# Fitting a nanobody to a PadR-domain protein

How do you cover a surface that is both greasy and charged? Our site, on an actinomycete transcription regulator with a PadR N-terminal domain, sets tryptophans and a hydrophobic loop among carboxylates, so a binder must bury carbon without stranding charges. Every structure and binding effect here is a computational prediction, not a measurement.

Here is the target: MADDDTDPQPRLRSTSYAVLGLLSFGQELSGFDMKRWADWSLKFFYWAPSYSQIYGELHRLEELGLVVSRLDDNKNVQRKRGEREKRVYRITAAGERAVSAWTAEAAPEPAVLKHGIMLRAWLGHTAEPAKLREMVLAHRAQSERMRVLAEDHAQGAAPVPEWAYPVAVLNWSAQYYADEVARADTLLAELDRLAAQRKREARRKG

And the starting nanobody: DVQLQASGGGSVQAGGSLRLSCVASQNVADFPFLGWYRQVPGSQRERVALIFMLSTYEAGSVEGRFTISRDNAKNSIYLQMNNLKPEDSAVYYCRAESDGSYWGQGTQVTVSS

In silico complex, binder last:
Amino acid sequence: MADDDTDPQPRLRSTSYAVLGLLSFGQELSGFDMKRWADWSLKFFYWAPSYSQIYGELHRLEELGLVVSRLDDNKNVQRKRGEREKRVYRITAAGERAVSAWTAEAAPEPAVLKHGIMLRAWLGHTAEPAKLREMVLAHRAQSERMRVLAEDHAQGAAPVPEWAYPVAVLNWSAQYYADEVARADTLLAELDRLAAQRKREARRKG
Amino acid sequence: DVQLQASGGGSVQAGGSLRLSCVASQNVADFPFLGWYRQVPGSQRERVALIFMLSTYEAGSVEGRFTISRDNAKNSIYLQMNNLKPEDSAVYYCRAESDGSYWGQGTQVTVSS
Repeated sequence: MADDDTDPQPRLRSTSYAVLGLLSFGQELSGFDMKRWADWSLKFFYWAPSYSQIYGELHRLEELGLVVSRLDDNKNVQRKRGEREKRVYRITAAGERAVSAWTAEAAPEPAVLKHGIMLRAWLGHTAEPAKLREMVLAHRAQSERMRVLAEDHAQGAAPVPEWAYPVAVLNWSAQYYADEVARADTLLAELDRLAAQRKREARRKG
Repeated sequence: DVQLQASGGGSVQAGGSLRLSCVASQNVADFPFLGWYRQVPGSQRERVALIFMLSTYEAGSVEGRFTISRDNAKNSIYLQMNNLKPEDSAVYYCRAESDGSYWGQGTQVTVSS
């Protein structure tokens, strides 16, 4: 009911704040809307949640009073035959304060690089050189696709005033993926050098 | 695989109206980004109007004259263009974006003085 200073401060994971933050842009959203939203923006730098993860976080946030929900039964909404009512969520004043405090004041946590392609390259002695090359080329291609998509999303959302900060992050993400393409090219050259060395060594033994 | 089919272009006198339609092969509610763009020869394609999530936005050059909308039951988005001017003459393209960018084939709008 009222925000009560005697309540314990909620302790939330970063994924909880990401979901709460999707609702901080001033709209009521269904879980479906939130999935589309997360896939459009968060996946480039943080997280591509499943529906199960989104609804799990929403349930916790609602228990804590940081969001509220209702069935969307607006008589002005025309539905297709067979289309179900959907639950929509809205951030509360307590939720707004929680996301604001976390954004401004949470202790910094450094980014942790978990790079699966580098892990596989690190194990390169266990694989055929051609397969390592294929792996890095596929990564390069995927990074280029992500660069283009992040740029497209930033340009598309540029006129949306509520999205100025997400646009800045999307532009940052586009640069990150451009740099991944460049790093992949450097790694390909090194893998080619190593493959030639292994081929020379194999011939000496034979 | 998303297909978009644009229609509704044509020739009109200045001050007239047209309504563009774009039918998608998938549910338009699945796309967080839907828009109309236009292009004149020799220029970059420019955004005219956008549905982003649940809100609509129109470019300043068409504000008050053009309205974007969608109809989820018909898998369609629309651009209602009123008070058309010669500088609105262009090929108009619809766009949908999610995990990739998908474009309609374009429909020509020609506004005579």

Numbering is sequential along each chain, not an antibody scheme. Mutations are always in the binder, and each mutant faces the baseline, our best design so far.

## L50V+Y57M

In CDR2, Leu50 grazes the target's Gly156, Pro159 and Val160, while Tyr57 rests on Val160 and hydrogen-bonds to Glu162. The predicted consequence for complex formation is a loss. No reliable pose emerges, so we cannot say why.

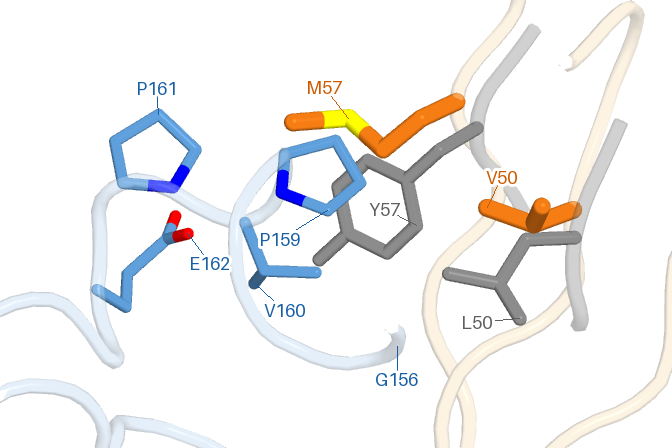
L50V+Y57M near target Pro159, Val160 and Glu162, with old side chains gray, new ones orange and target residues blue. Only one of the repeated predictions is pictured each time, with dashes for its possible hydrogen bonds; the text follows the consensus of the predictions, so the two can differ.

## E97S

Glu97, in CDR3, hydrogen-bonds to target His153 and presses against Asp152. E97S likely favors complex formation strongly, and becomes the baseline. Serine only brushes this patch, while binder Asp99 gains a salt bridge to target Lys43. Presumably, relieving repulsion between carboxylates outweighs the lost hydrogen bond.

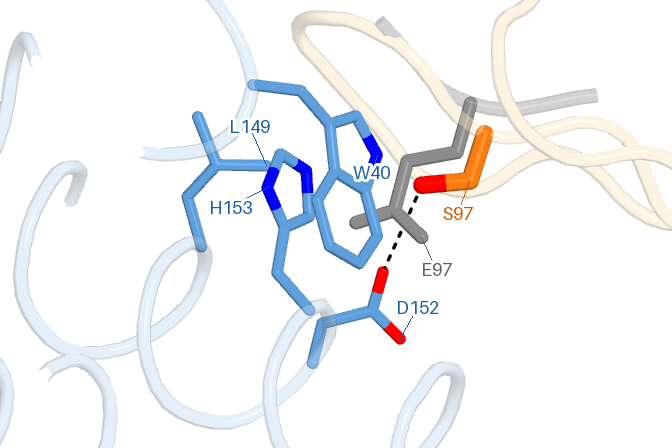
E97S beside target Trp40, Asp152 and His153.

## M53T+S55F

In CDR2, Met53 lies against target Trp37 and Trp40, and Ser55 hydrogen-bonds to Gln27. Relative to the baseline, this pair makes a much poorer predicted binder. Phe55 meets target Phe25 and Gln27, but Thr53 keeps only Trp37, perhaps lacking methionine's reach.

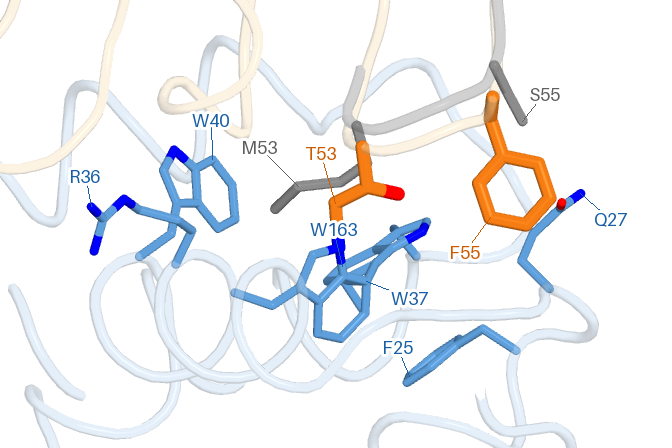
M53T+S55F among target Phe25, Gln27, Trp37 and Trp40.

## L54I+R95A

Leu54 skims the target's Gln27 loop; Arg95, in CDR3, forms a salt bridge with target Asp152. The computed result is a large loss. There is no trustworthy pose; the missing charge pair is a plausible, unproven cause.

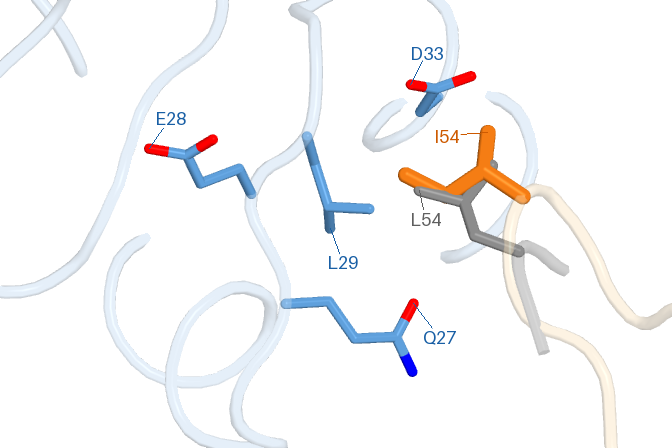
L54I near target Gln27, Leu29 and Asp33.

## S55F

Now Ser55, the partner of target Gln27, changes alone. S55F likely disfavors complex formation. The ring touches target Gln27, Val160 and Glu162, apparently without repaying the lost hydrogen bond in this setting.

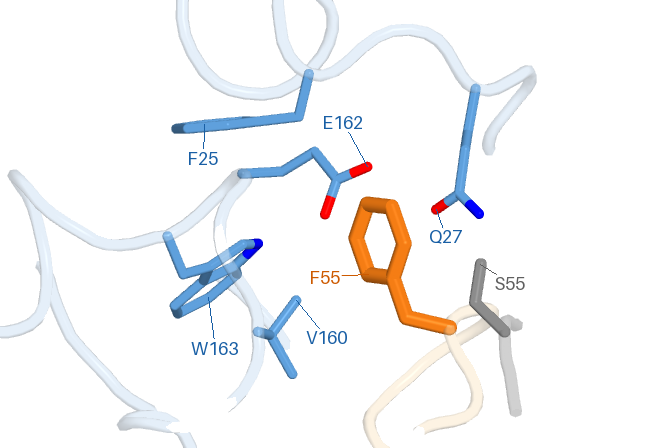
S55F near target Gln27, Val160 and Glu162.

## F31L+L54V

Phe31, in CDR1, grazes target Arg36, and Leu54 skirts the Gln27 loop. We get a poorer predicted binder than the baseline. Val54 meets target Gln27 and Leu29, but Leu31 holds no steady contact. Binder Asp99 also loses its bridge to Lys43, which may explain the decline.

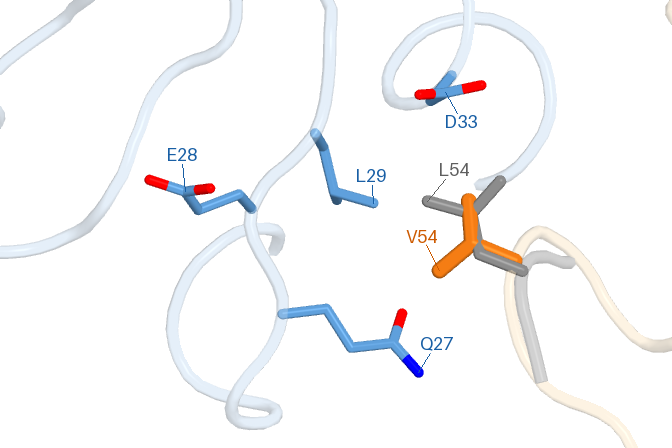
L54V beside target Gln27 and Leu29.

## Y57S

Tyr57 engages target Val160 with its ring and Glu162 with its hydroxyl. The modelled effect on complex formation is a large loss. Serine finds no lasting partner, and binder Leu50's new contact with Val160 seems inadequate compensation.

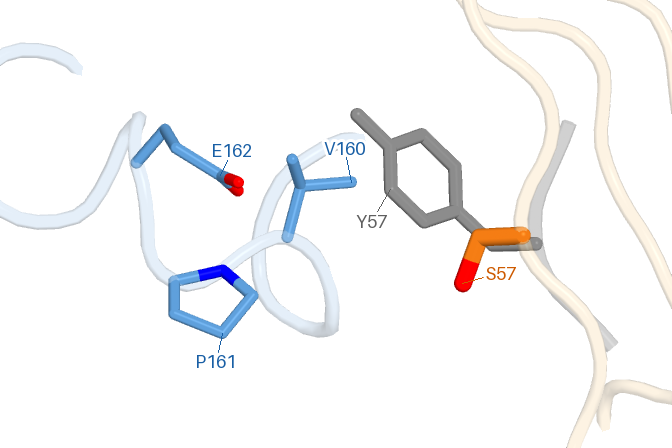
Y57S near target Val160 and Glu162.

## F52L+S97V

Phe52, in CDR2, nestles among target Trp40, Ala157, Val160 and Trp163; Ser97 brushes Trp40, Asp152 and His153. This pair likely disfavors complex formation strongly. Without a dependable pose, we cannot apportion blame.

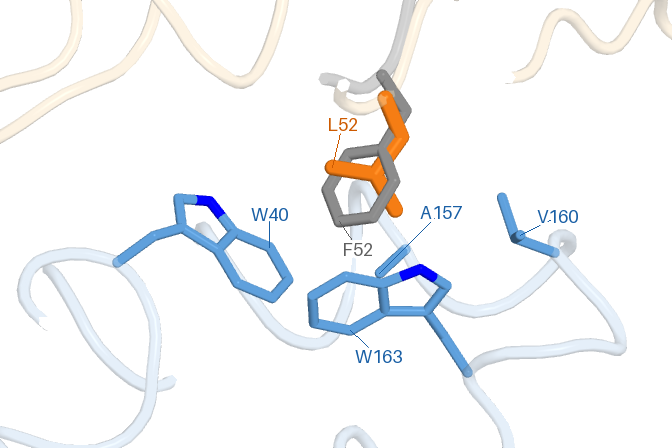
F52L among target Trp40, Ala157, Val160 and Trp163.

## Y57H+S101V

Tyr57 hydrogen-bonds to target Glu162, and Ser101, in CDR3, to Asp152. Against the baseline, this mutant is expected to bind more weakly. His57 still touches Val160 and Val101 abuts Asp152, but both hydrogen bonds vanish, probably leaving the carboxylates less satisfied.

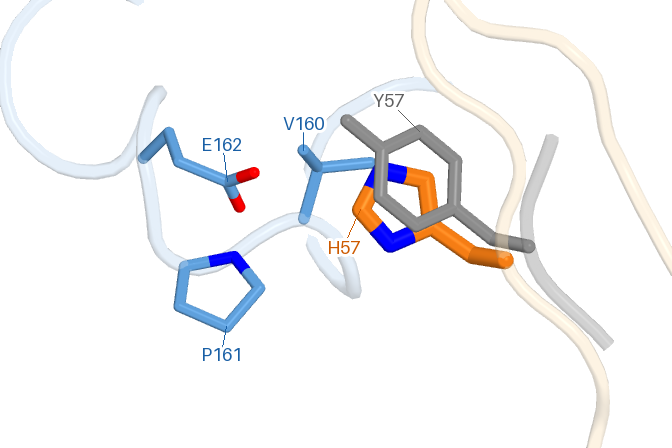
Y57H near target Val160 and Glu162.

## L54I+S97G

Leu54 lightly touches the target's Gln27 loop, and Ser97 the patch around His153. For complex formation, we predict a large loss. Ile54 leans on Gln27, and Gly97 just grazes Trp40. The contacts explain little, though glycine may loosen CDR3.

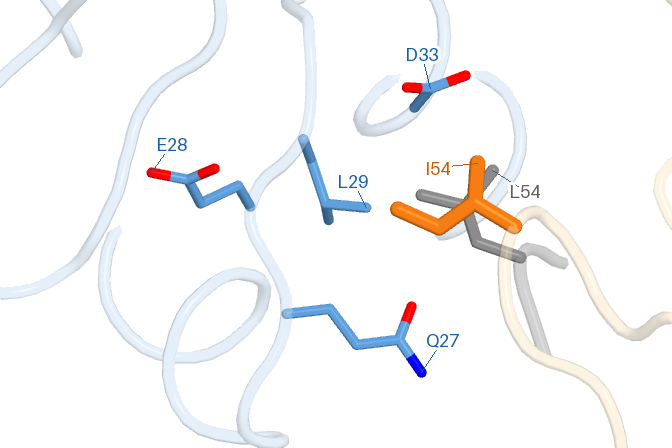
L54I beside target Gln27, Glu28 and Leu29.

## D30E+G100S

Asp30, in CDR1, skims target Phe32 and Arg36; Gly100, in CDR3, skims Leu149. The pair likely disfavors complex formation. Glu30 settles against Phe32 and Ser100 stays peripheral, so the contacts offer no clear reason.

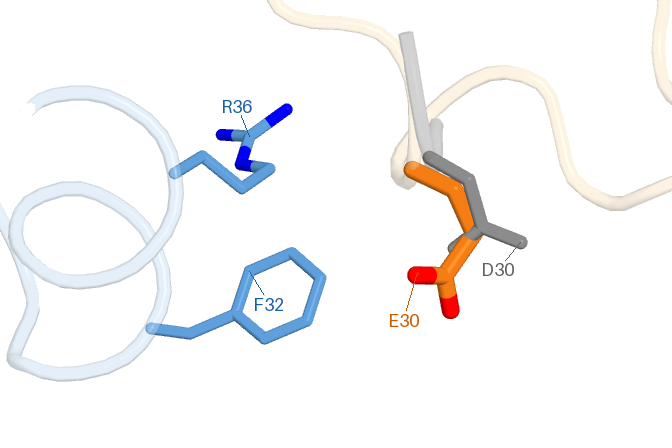
D30E near target Phe32 and Arg36.

## F52L+S55F

Phe52 occupies the hollow between target Trp40 and Trp163, and Ser55 bonds to Gln27. Together, these mutations make a better predicted binder, our new baseline.

Leu52 keeps the same partners, while Phe55 spreads across target Phe25, Gln27, Val160, Glu162 and Trp163. Binder Tyr57 shifts from Val160 to Pro159. Since S55F alone hurts, the smaller leucine may let CDR2 settle so that the ring fits.

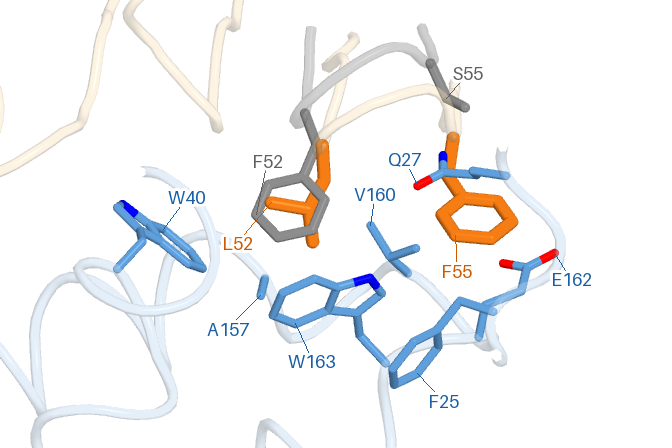
F52L+S55F among target Phe25, Trp40, Val160 and Trp163.

## F55H+D99E

Phe55 covers that largely hydrophobic patch, and Asp99 pairs with target Lys43. The computed consequence is a loss. Glu99 keeps the salt bridge; His55 hydrogen-bonds to target Gln27 but releases Phe25 and Val160, suggesting that nonpolar coverage matters more here.

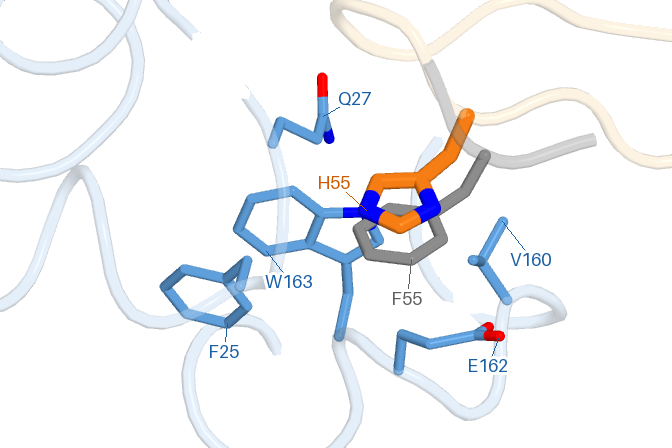
F55H near target Phe25, Gln27 and Trp163.

## Y57S+D99N

Tyr57 now rests on target Pro159, while Asp99 still pairs with Lys43. These mutations likely favor complex formation, and we carry both forward.

Ser57 hydrogen-bonds to Pro159's backbone, and Asn99 to Lys43. The backbones of binder Gly100 and Ser101 gain bonds to target His153 and Asp152, while binder Arg47 and Ser98 lose theirs to the target. Tyrosine may be dispensable now that Phe55 covers Val160, but neither mutation earns separate credit.

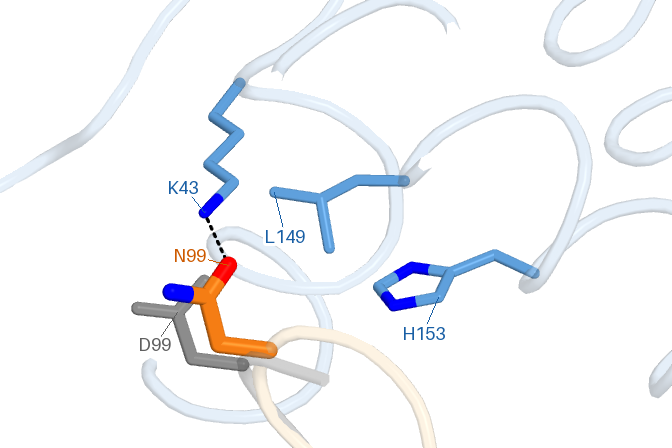
D99N beside target Lys43 and His153.

## M53T

Met53 lies along target Asp33 and Trp37. Relative to the baseline, M53T makes a far poorer predicted binder. Threonine hydrogen-bonds to Trp37 but abandons Asp33, and binder Ser97 slips off Trp40. A short, branched side chain may fit badly in this loop as it stands.

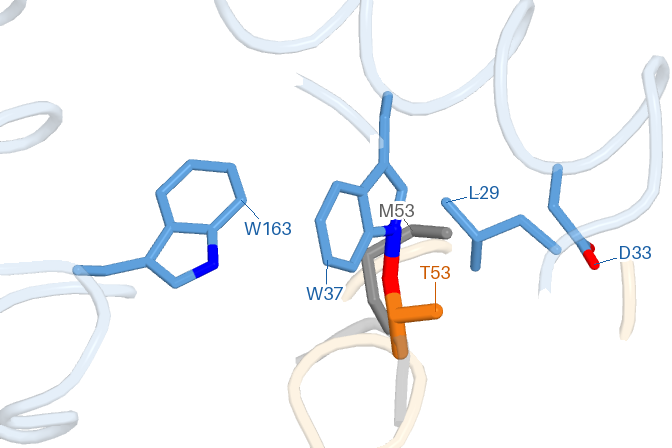
M53T near target Asp33 and Trp37.

## F55N

Phe55 spans the target from Phe25 to Trp163. The modelled consequence is a large loss. Asparagine scarcely reaches either aromatic residue, presumably leaving the patch uncovered.

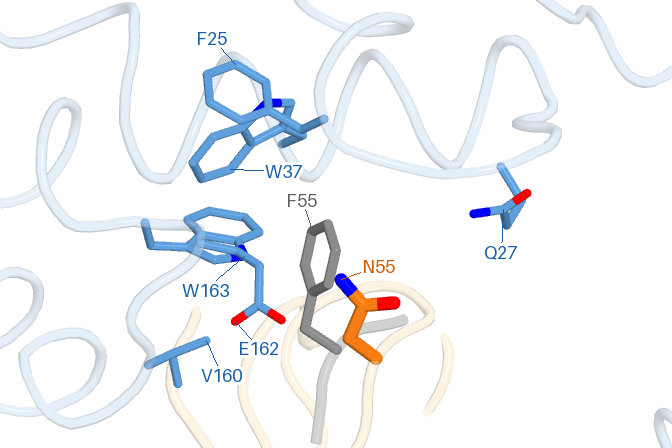
F55N near target Phe25, Val160 and Trp163.

## R95S+G100F

Arg95 grips target Asp152 and Gln155, and Gly100's backbone bonds to His153. The pair likely disfavors complex formation strongly. No credible pose results; the lost salt bridge or crowding by phenylalanine could be responsible.

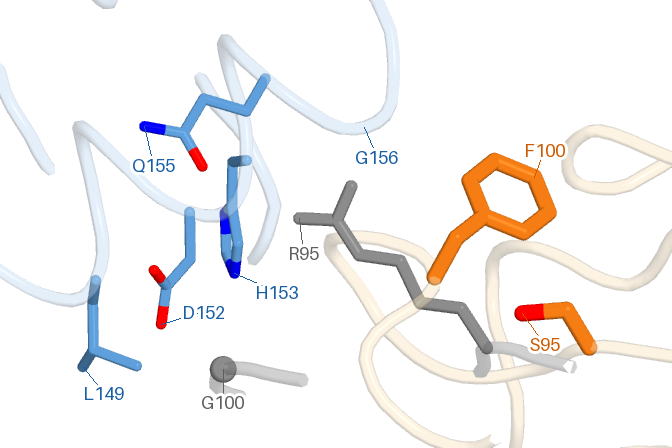
R95S+G100F near target Asp152, His153 and Gln155.

## M53T+L54G

Met53 contacts target Asp33 and Trp37, and Leu54 leans on Gln27. This mutant is predicted to bind about as well as the baseline, which stays. Thr53 touches Trp37 and hydrogen-bonds to target Trp163 and, through a backbone bond, Gln27. Gly54 makes little contact, yet offsets the cost of M53T, perhaps by letting the loop bend.

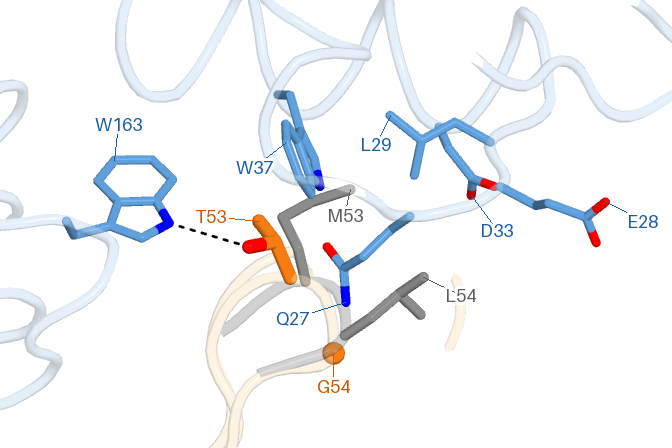
M53T+L54G among target Gln27, Trp37 and Trp163.

## What this target wants

The best design carries F52L+S55F+Y57S+E97S+D99N and is predicted to bind far better than the start, with a confidently modelled interface.

Its sequence is: DVQLQASGGGSVQAGGSLRLSCVASQNVADFPFLGWYRQVPGSQRERVALILMLFTSEAGSVEGRFTISRDNAKNSIYLQMNNLKPEDSAVYYCRASSNGSYWGQGTQVTVSS

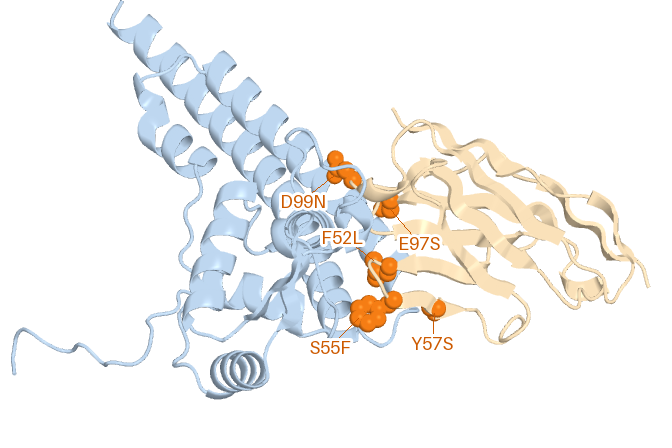
The final complex, target pale blue and binder pale orange, with side chains changed from the start as orange spheres.

The predictions favor a hydrophobic CDR2: Leu52 between target Trp40 and Trp163, paired with Phe55 reaching from Phe25 to Val160, and Met53 along Trp37. In that setting, with Asn99, a small polar Ser57 suits the target's Pro159 backbone. Binder Pro32 and Phe33 add cover over Trp40.

In CDR3, they favor polar partners: positively charged Arg95 and hydrogen-bonding Ser101 for target Asp152, small neutral Ser97 beside Trp40, Asn99 for Lys43, and Gly100 against His153.

They argue against an acid at binder position 97, polar replacements for Phe55, and Thr53 without a neighboring glycine. Both mutants lacking Arg95 fare badly, though neither isolates it. Above all, judge mutations in context: the same side chain can fare very differently once its neighbors change.